A serine set between an aspartate and a leucine, the motif at which carrier domains typically receive their phosphopantetheine arm, marks the binding site considered here. The target is a carrier domain-containing protein from Actinomycetes, possibly a single domain of it, and the binder is a nanobody. Nothing has been measured at the bench: all structures and effects on binding are computed predictions.

Target sequence: MKPDWNTVEIELLDNVFYAFDAEKVRASDDLPRDGMLDSLSIVAILESLIEATGQEEEAFDDAQATDFRNLGAIRELYERI

Starting nanobody: QVQLQESGGGLVQAGGSLRLSCAASGRTFDILNNGWFRQAPGKEREFVAAITIVRDRTKYVDSVKGRFTISRDNSKNTVYLEMNSLKPEDTAVYYCGANPSLSGRYMGVGDIDYWGQGTQVTVSS

Co-folded model of the target and the binder:
């Protein structure tokens, strides 16, 4: 089974969102609007989720930009894979 | 909102080359798939090439494979189409298009959320 979300969240905060206060990242409902996420961040998040799940990248074929808007959306993406 | 602006079109002799650019501005987070399309007079707009944000995967219509190259510069929010060995049948208005999907399978004309205004490419014999 894949790691629980708490483990994945910590890795994202440490490796993707390291430039930002973790509590501000958690509190944001729109990370791009708040200046904490861009398209390069999405690539890094996807690579972390692929590594964590052991899935092939085709598992993310239905993912869209809105799946990365905030940590809650990323969690939902992670949990449906 | 996202705005797309094409540039680099023009008149070129057969066998020549052009490089098209598509600059994106506004909320560029919403455009993860980018593509080039073209429409010749009296014909439907057709897919030419696409590139995804993830791993820069590319897809081409068969008639341009080996001659056209799509690429992306994320630091400039710009997508390019390098067109080599141009033929008169490449004459068309070229449009860039984009959508928020991560998968290149969603790059049909009906899948595009944002279009540029188009740039004319004319290849003379």
């Amino acid at each position: 089974m894949k790691p629980d979300w708490n483990t994945v969240e910590i890795e994202l905060l440490d490796n993707v969102f390291y430039a930002f206060d973790a509590e501000k990242v958690r509190a944001s409902d729109d990370l791009p609007r708040d200046g904490m996420l861009d398209s390069l961040s999405i690539v890094a998040i996807l690579e972390s989720l692929i590594e964590a799940t052991g899935q092939e990248e085709e598992a993310f074929d239905d993912a869209q930009a809105t799946d990365f808007r905030n940590l809650g959306a990323i969690r939902e993406l992670y949990e449906r894979i | 909102q996202v705005q797309l602006q094409e540039s680099g079109g023009g008149l070129v002799q057969a066998g020549g080359s052009l490089r098209l650019s598509c600059a994106a501005s506004g909320r560029t987070f919403d455009i993860l798939n980018n593509g080039w399309f073209r429409q010749a007079p009296g014909k439907e707009r057709e897919f030419v090439a696409a590139i995804t944000i993830v791993r820069d995967r590319t897809k081409y219509v068969d008639s341009v494979k080996g001659r056209f190259t799509i690429s992306r510069d994320n630091s400039k929010n710009t997508v390019y189409l390098e067109m080599n060995s141009l033929k008169p049948e490449d004459t068309a208005v070229y449009y860039c298009g984009a959508n928020p999907s991560l998968s290149g399978r969603y790059m049909g004309v009906g899948d595009i959320d944002y279009w540029g205004q188009g740039t004319q490419v004319t290849v003379s014999s």

Residues are numbered sequentially along each chain, not by an antibody convention. In the starting model, CDR1 lies against target Pro32, Leu37 and Ile42, CDR2 brings arginines to target Glu57, and CDR3 forms backbone hydrogen bonds with target Ala63 and Ala65. Each mutant is made from the current lead, the best design up to that point.

The first mutant is F29T, in CDR1, where binder Phe29 rests against target Pro32, Leu37, Ile42, Ala65 and Phe68. Computed against the starting design, the change is strongly positive for binding. Thr29 touches target Pro32, Leu37, Asp38 and Ile42, while binder Leu32 gains target Gln64 and Phe68, and binder Ile53 gains target Val43. The smaller side chain probably lets neighbouring residues settle closer. This mutant becomes the current lead.

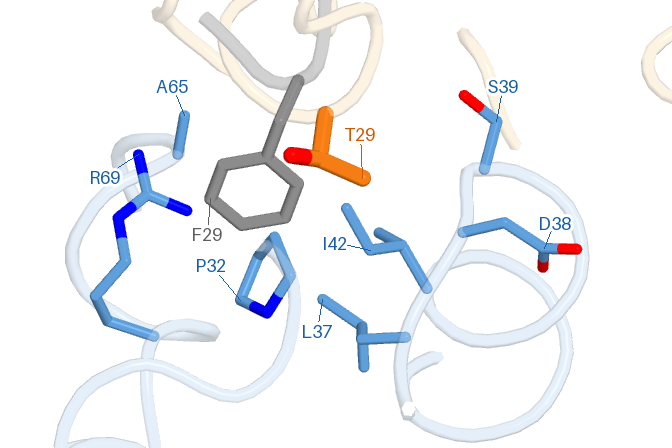
F29T beside target Pro32, Leu37, Asp38 and Ile42, with the old side chain gray, the new one orange and target residues blue. Dashes in these pictures mark polar contacts in a single prediction; only those that persist from model to model count as bonds in the text.

T29N/D30N/V54E/R57K alters that threonine, binder Asp30 (paired with target Arg69), binder Val54 (against target Val43, Leu46 and Glu47) and binder Arg57 (paired with target Glu57 and Glu58). With these changes, the modelled complex seems far more loosely bound. No reliable pose emerges. A carboxylate on a partly hydrophobic, partly acidic surface may be costly, as may a lost salt bridge, but the causes cannot be separated.

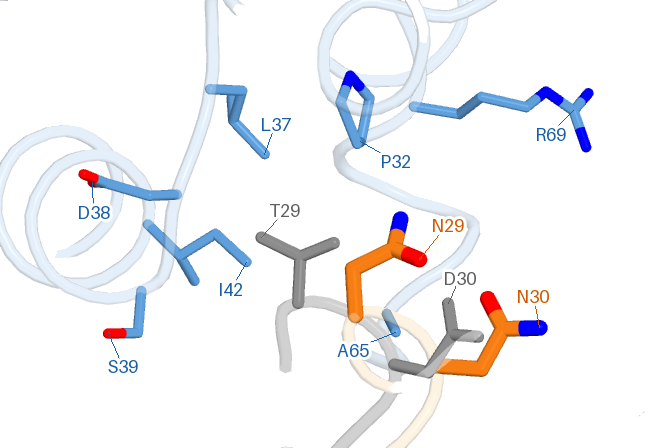
T29N and D30N near target Pro32, Leu37, Ile42 and Arg69.

In L32D/R55N/R57Y/S103Y, the outgoing leucine touches target Ile42, Gln64, Ala65 and Phe68, the arginines pair with target Glu47, Glu57 and Glu58, and the serine meets target Asp61. Carrying these changes, the binder forms a predicted interaction much weaker than that of the current lead. Its placement is uncertain. Burying an aspartate while removing positive charge opposite an acidic patch is a plausible explanation.

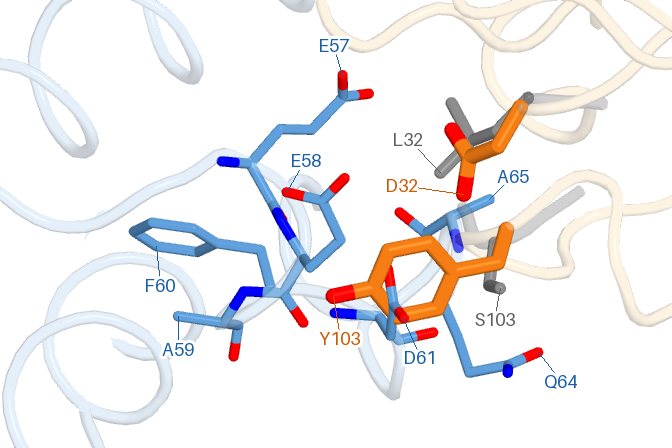
L32D and S103Y laid onto the earlier design's pose, near target Asp61, Gln64 and Ala65.

T29D/I53W/R55M/S101H spans all three loops, replacing binder Thr29, Ile53 (on target Val43), Arg55 (paired with target Glu47) and Ser101 (hydrogen-bonded to target Gln64). Placed in the current lead, it leaves predicted binding about where it was, and is set aside. Binder Asp29 pairs with target Arg69 but also approaches target Asp30. The tryptophan and methionine only graze the surface, and the histidine rests on target Gln64. Gains and losses may cancel.

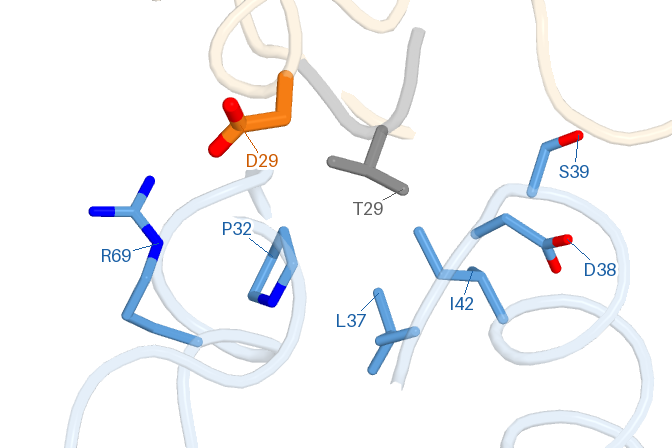
T29D among target Pro32, Leu37, Asp38 and Arg69.

R55W changes only the CDR2 arginine that lies along target Glu47 and Glu57. Assessed computationally, the binder performs like the current lead, which is retained. Trp55 leans on target Ile50 and Glu57. Either this packing compensates for the salt bridge to target Glu47, or the bridge contributes little.

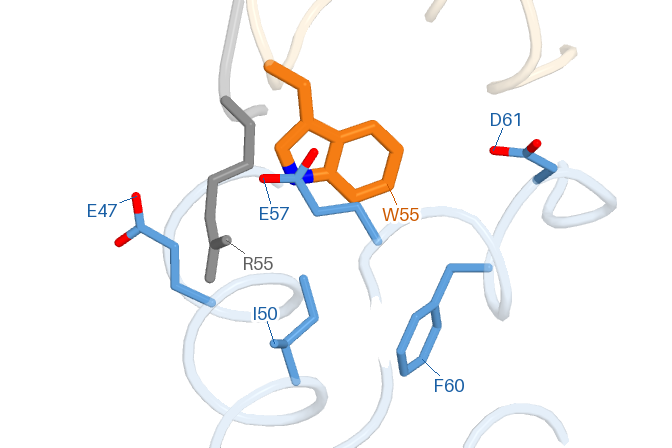
R55W beside target Glu47, Ile50 and Glu57.

T29F/R55G removes the same arginine and restores phenylalanine where binder Thr29 meets target Pro32, Leu37, Asp38 and Ile42. This mutant is predicted to leave the binder far less able to bind. Phe29 now reaches only target Pro32, Gly55 makes no lasting contact, and binder Asp56 comes close to the like charge of target Glu57. Given the effect of F29T alone, the returning ring is a likely contributor.

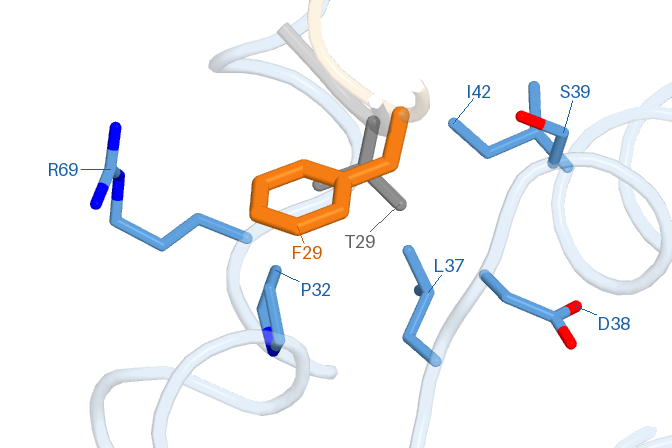
T29F near target Pro32, Leu37, Asp38 and Ile42.

I53A shortens the CDR2 isoleucine that sits on target Val43. Computed against the current lead, it is negative for binding. Ala53 scarcely reaches that valine, and binder Val54 loses it too. The larger hydrophobic side chain appears to help seat the loop on the target helix.

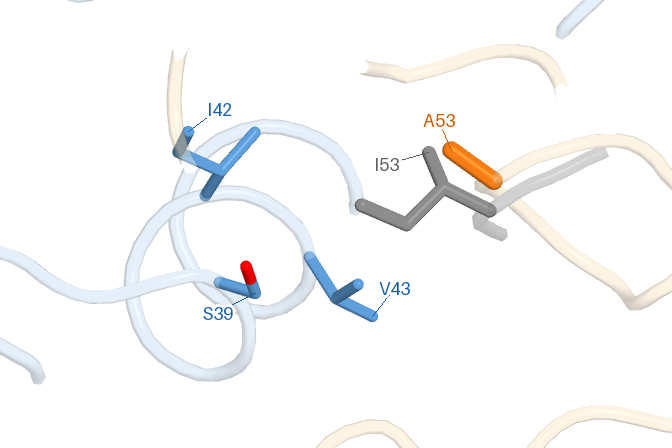
I53A facing target Ser39, Ile42 and Val43.

V54L/S103D changes binder Val54, on target Val43, Leu46 and Glu47, and binder Ser103, on target Asp61. With this pair, the modelled complex seems more tightly bound, and both changes are carried forward. Leu54 contacts target Leu46 and Ile50, while Asp103 forms a backbone hydrogen bond with target Asp61 despite their like charges. Better hydrophobic packing, the new bond or both could account for the gain.

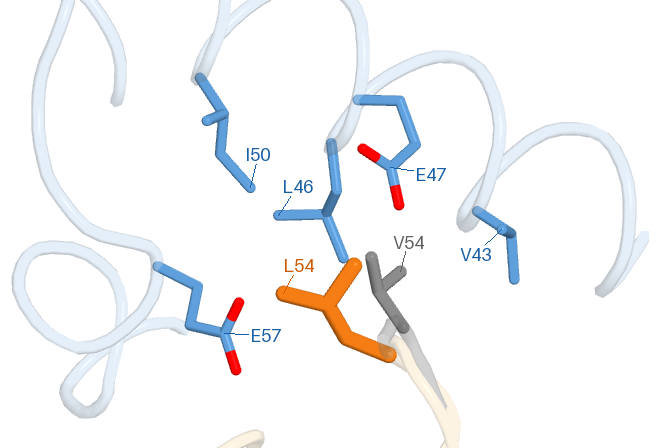
V54L against target Val43, Leu46, Glu47 and Ile50.

R55G/D56R/Y106R/D111E replaces binder Arg55, now paired with target Glu47 and Glu57, along with CDR2 and CDR3 residues that lack persistent contacts. Carrying these changes, the binder forms a predicted interaction stronger than that of the current lead, and takes its place. Arg56 brushes target Glu47, Ile50 and Glu57, while the other new residues make no stable contact. Binder Thr52, Ile53 and Leu54 gain target Glu57, Ile42 and Val43, respectively. Glycine may let the loop reseat as the arginine moves along and displaces an acid, although no change is isolated.

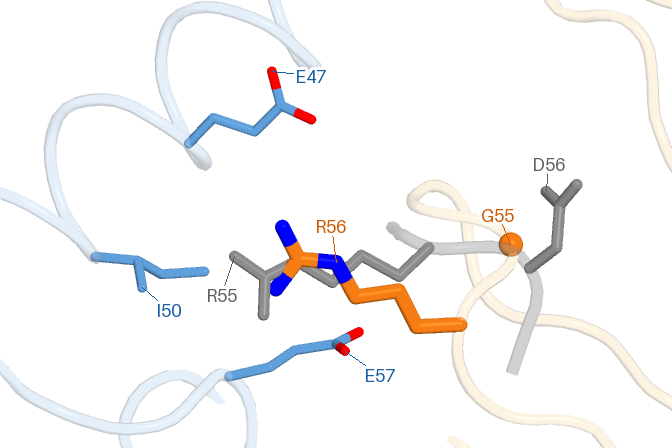
R55G and D56R near target Glu47, Ile50 and Glu57.

In S101N/R105D, both in CDR3, the outgoing serine skims target Asp61, Ala63 and Gln64, and the arginine pairs with target Asp61. Placed in the current lead, the changes leave computed binding essentially unmoved and are not kept. Asn101 hydrogen-bonds to target Gln64, whereas Asp105 finds no partner. The new bond may offset the lost bridge, or neither may matter much.

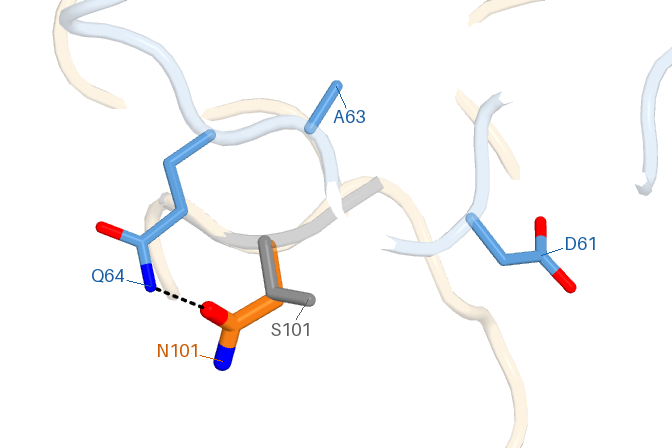
S101N beside target Asp61, Ala63 and Gln64.

N34M/T52G replaces binder Asn34, which has no regular target contact, and binder Thr52, which hydrogen-bonds to target Glu57. Assessed in the model, the binder outperforms the current lead, so both changes are kept. Neither new residue engages the target, and binder Arg57 trades a salt bridge with target Glu57 for one with Glu58. These contacts do not explain the gain.

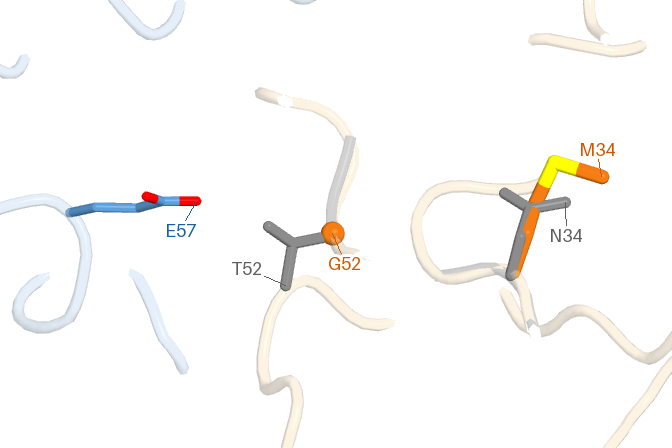
T52G and N34M, shown with target Glu57.

P100N/S101K changes binder Pro100, whose backbone bonds to target Ala65, and the lightly engaged Ser101 beside it. This mutant is expected to leave the binder about as able to bind as before, and is not adopted. Asn100 keeps the backbone bond and adds a hydrogen bond to target Gln64, while Lys101 makes only glancing contact. Binder Leu102 loses target Phe68 and binder Asp103 loses its backbone bond, perhaps balancing the addition.

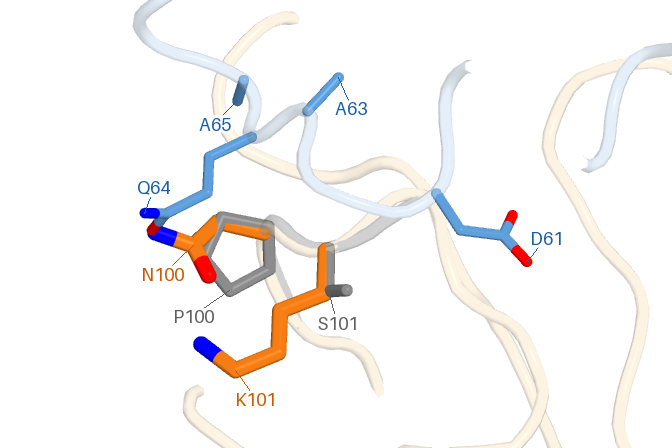
P100N and S101K along target Asp61, Ala63, Gln64 and Ala65.

D30F/L32W puts aromatic rings in CDR1, where binder Asp30 pairs with target Arg69 and binder Leu32 touches target Ile42, Gln64 and Ala65. Computed against the current lead, it is strongly negative for binding. Phe30 meets target Pro32 and Ala65, and Trp32 adds target Phe68. However, the bridge to target Arg69 disappears, as does that between binder Arg27 and target Asp30. The added bulk probably displaces the loop.

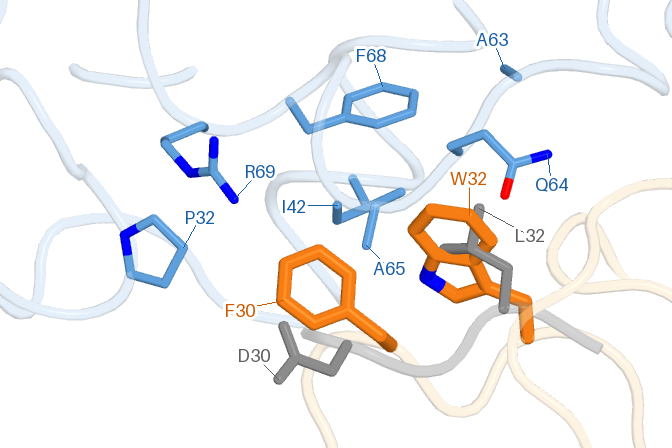
L32W and D30F near target Pro32, Ile42, Phe68 and Arg69.

R27F/L32I/L102W/D103R replaces binder Arg27 and Leu32, with the contacts just described, together with Leu102 (against target Leu46, Phe60, Ala63 and Phe68) and Asp103 (bonded to target Asp61). With these changes, the modelled complex seems much more loosely bound. No dependable arrangement is found. Tryptophan may be too large for the site that holds binder Leu102, but any of the changes could contribute.

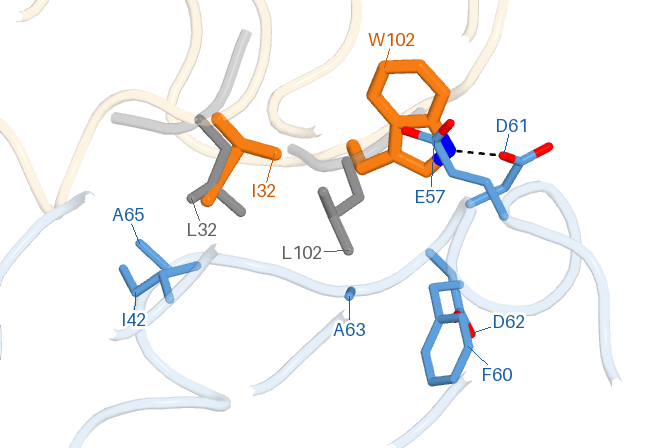
L102W and L32I with target Ile42, Phe60, Ala63 and Ala65.

R57K/D103E conserves charge at binder Arg57, paired with target Glu58 and Asp61, and at binder Asp103, whose backbone bonds to target Asp61. Carrying both changes, the binder forms a predicted interaction weaker than that of the current lead. Lys57 keeps the bridge to target Asp61 but not to Glu58, Glu103 lacks the backbone bond, and binder Leu102 loses target Phe68. Side-chain geometry thus seems to matter as well as charge.

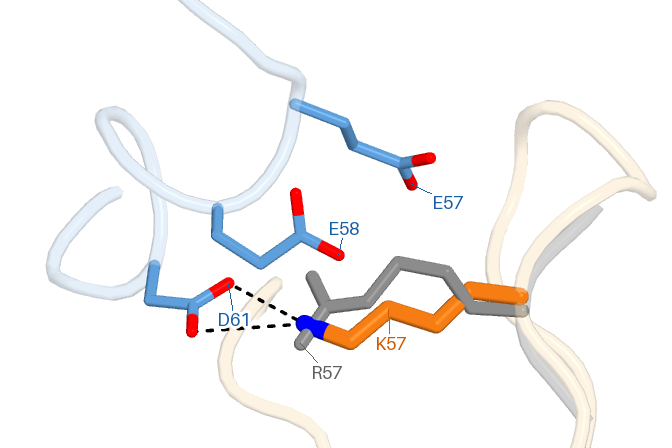
R57K facing target Glu57, Glu58 and Asp61.

P100E/S101D introduces acids at binder Pro100, bonded to target Ala65, and Ser101, which skims target Gln64. Placed in the current lead, the pair leaves predicted binding much as it was, and is dropped. Glu100 preserves the backbone bond and Asp101 hydrogen-bonds to target Gln64, though binder Ile53 loses its packing. These CDR3 side chains may be exposed enough to tolerate charge.

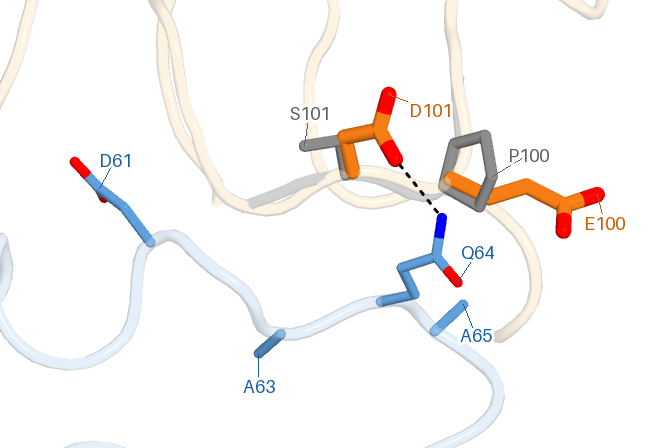
P100E and S101D near target Asp61, Gln64 and Ala65.

P100I changes only the proline that bonds to target Ala65. Assessed computationally, the binder performs like the current lead, which stands. Ile100 makes the same bond, suggesting that the backbone matters more here than the side chain.

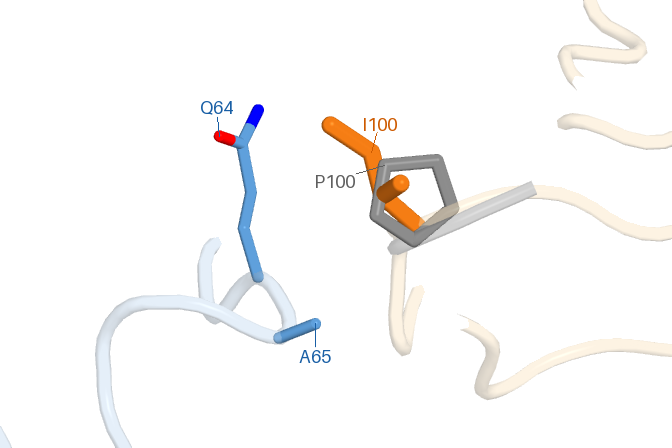
P100I beside target Gln64 and Ala65.

L54S/P100Y replaces that proline along with binder Leu54, which lies on target Val43, Leu46 and Glu57. This mutant is predicted to leave the binder less able to bind. Tyr100 retains the backbone bond, while Ser54 gives up the packing for a hydrogen bond to target Glu57. Since position 100 tolerates other replacements, losing the leucine is the likelier cause.

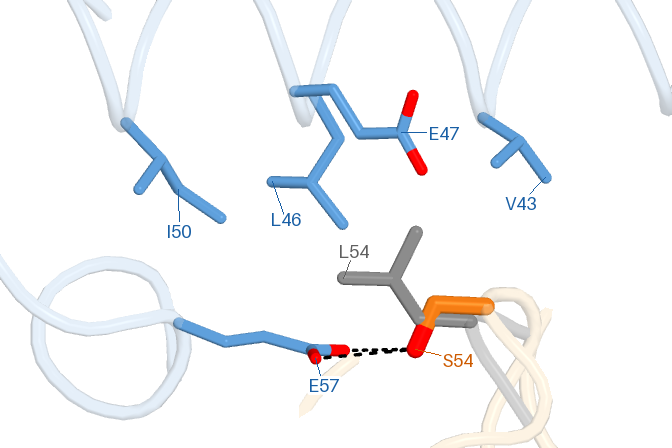
L54S near target Val43, Leu46 and Glu57.

The best design overall carries F29T/N34M/T52G/V54L/R55G/D56R/S103D/Y106R/D111E. It is predicted to bind far better than the starting nanobody, and its interface is modelled with confidence.

Final sequence: QVQLQESGGGLVQAGGSLRLSCAASGRTTDILNMGWFRQAPGKEREFVAAIGILGRRTKYVDSVKGRFTISRDNSKNTVYLEMNSLKPEDTAVYYCGANPSLDGRRMGVGEIDYWGQGTQVTVSS

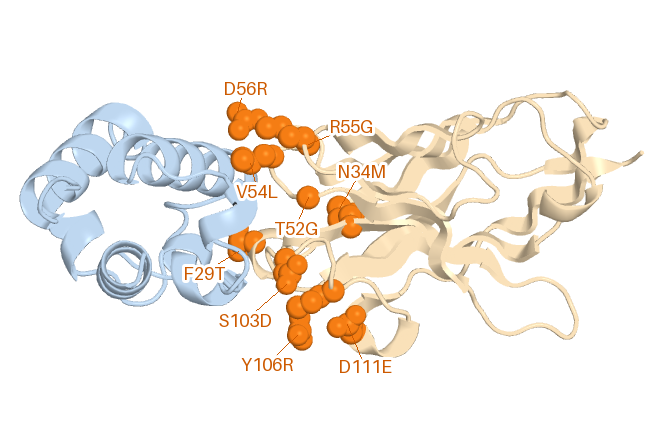
The final complex, with the target pale blue, the binder pale orange and side chains that differ from the start as orange spheres.

Against this target, the predictions favor moderately sized hydrophobic residues at the centre of the interface: binder Leu32 on target Ile42 and Ala65, binder Ile53 and Leu54 along target Ile42, Val43 and Leu46, and binder Leu102 against target Leu46, Phe60 and Phe68. Single changes support compact threonine over phenylalanine at binder position 29 and isoleucine over alanine at 53. The other preferences are inferred from combined changes.

Around that centre, the models favor complementary charges, with binder Arg27 and Asp30 opposite target Asp30 and Arg69, and binder Arg56 and Arg57 facing target Glu47, Glu58 and Asp61. They also favor keeping the CDR3 backbone bonded to target Asp61, Ala63 and Ala65, while binder positions 100 and 101 accept varied side chains. They argue against large rings in the contacting part of CDR1, small or polar replacements for the central hydrophobic residues, and the assumption that preserving a charge preserves its interactions.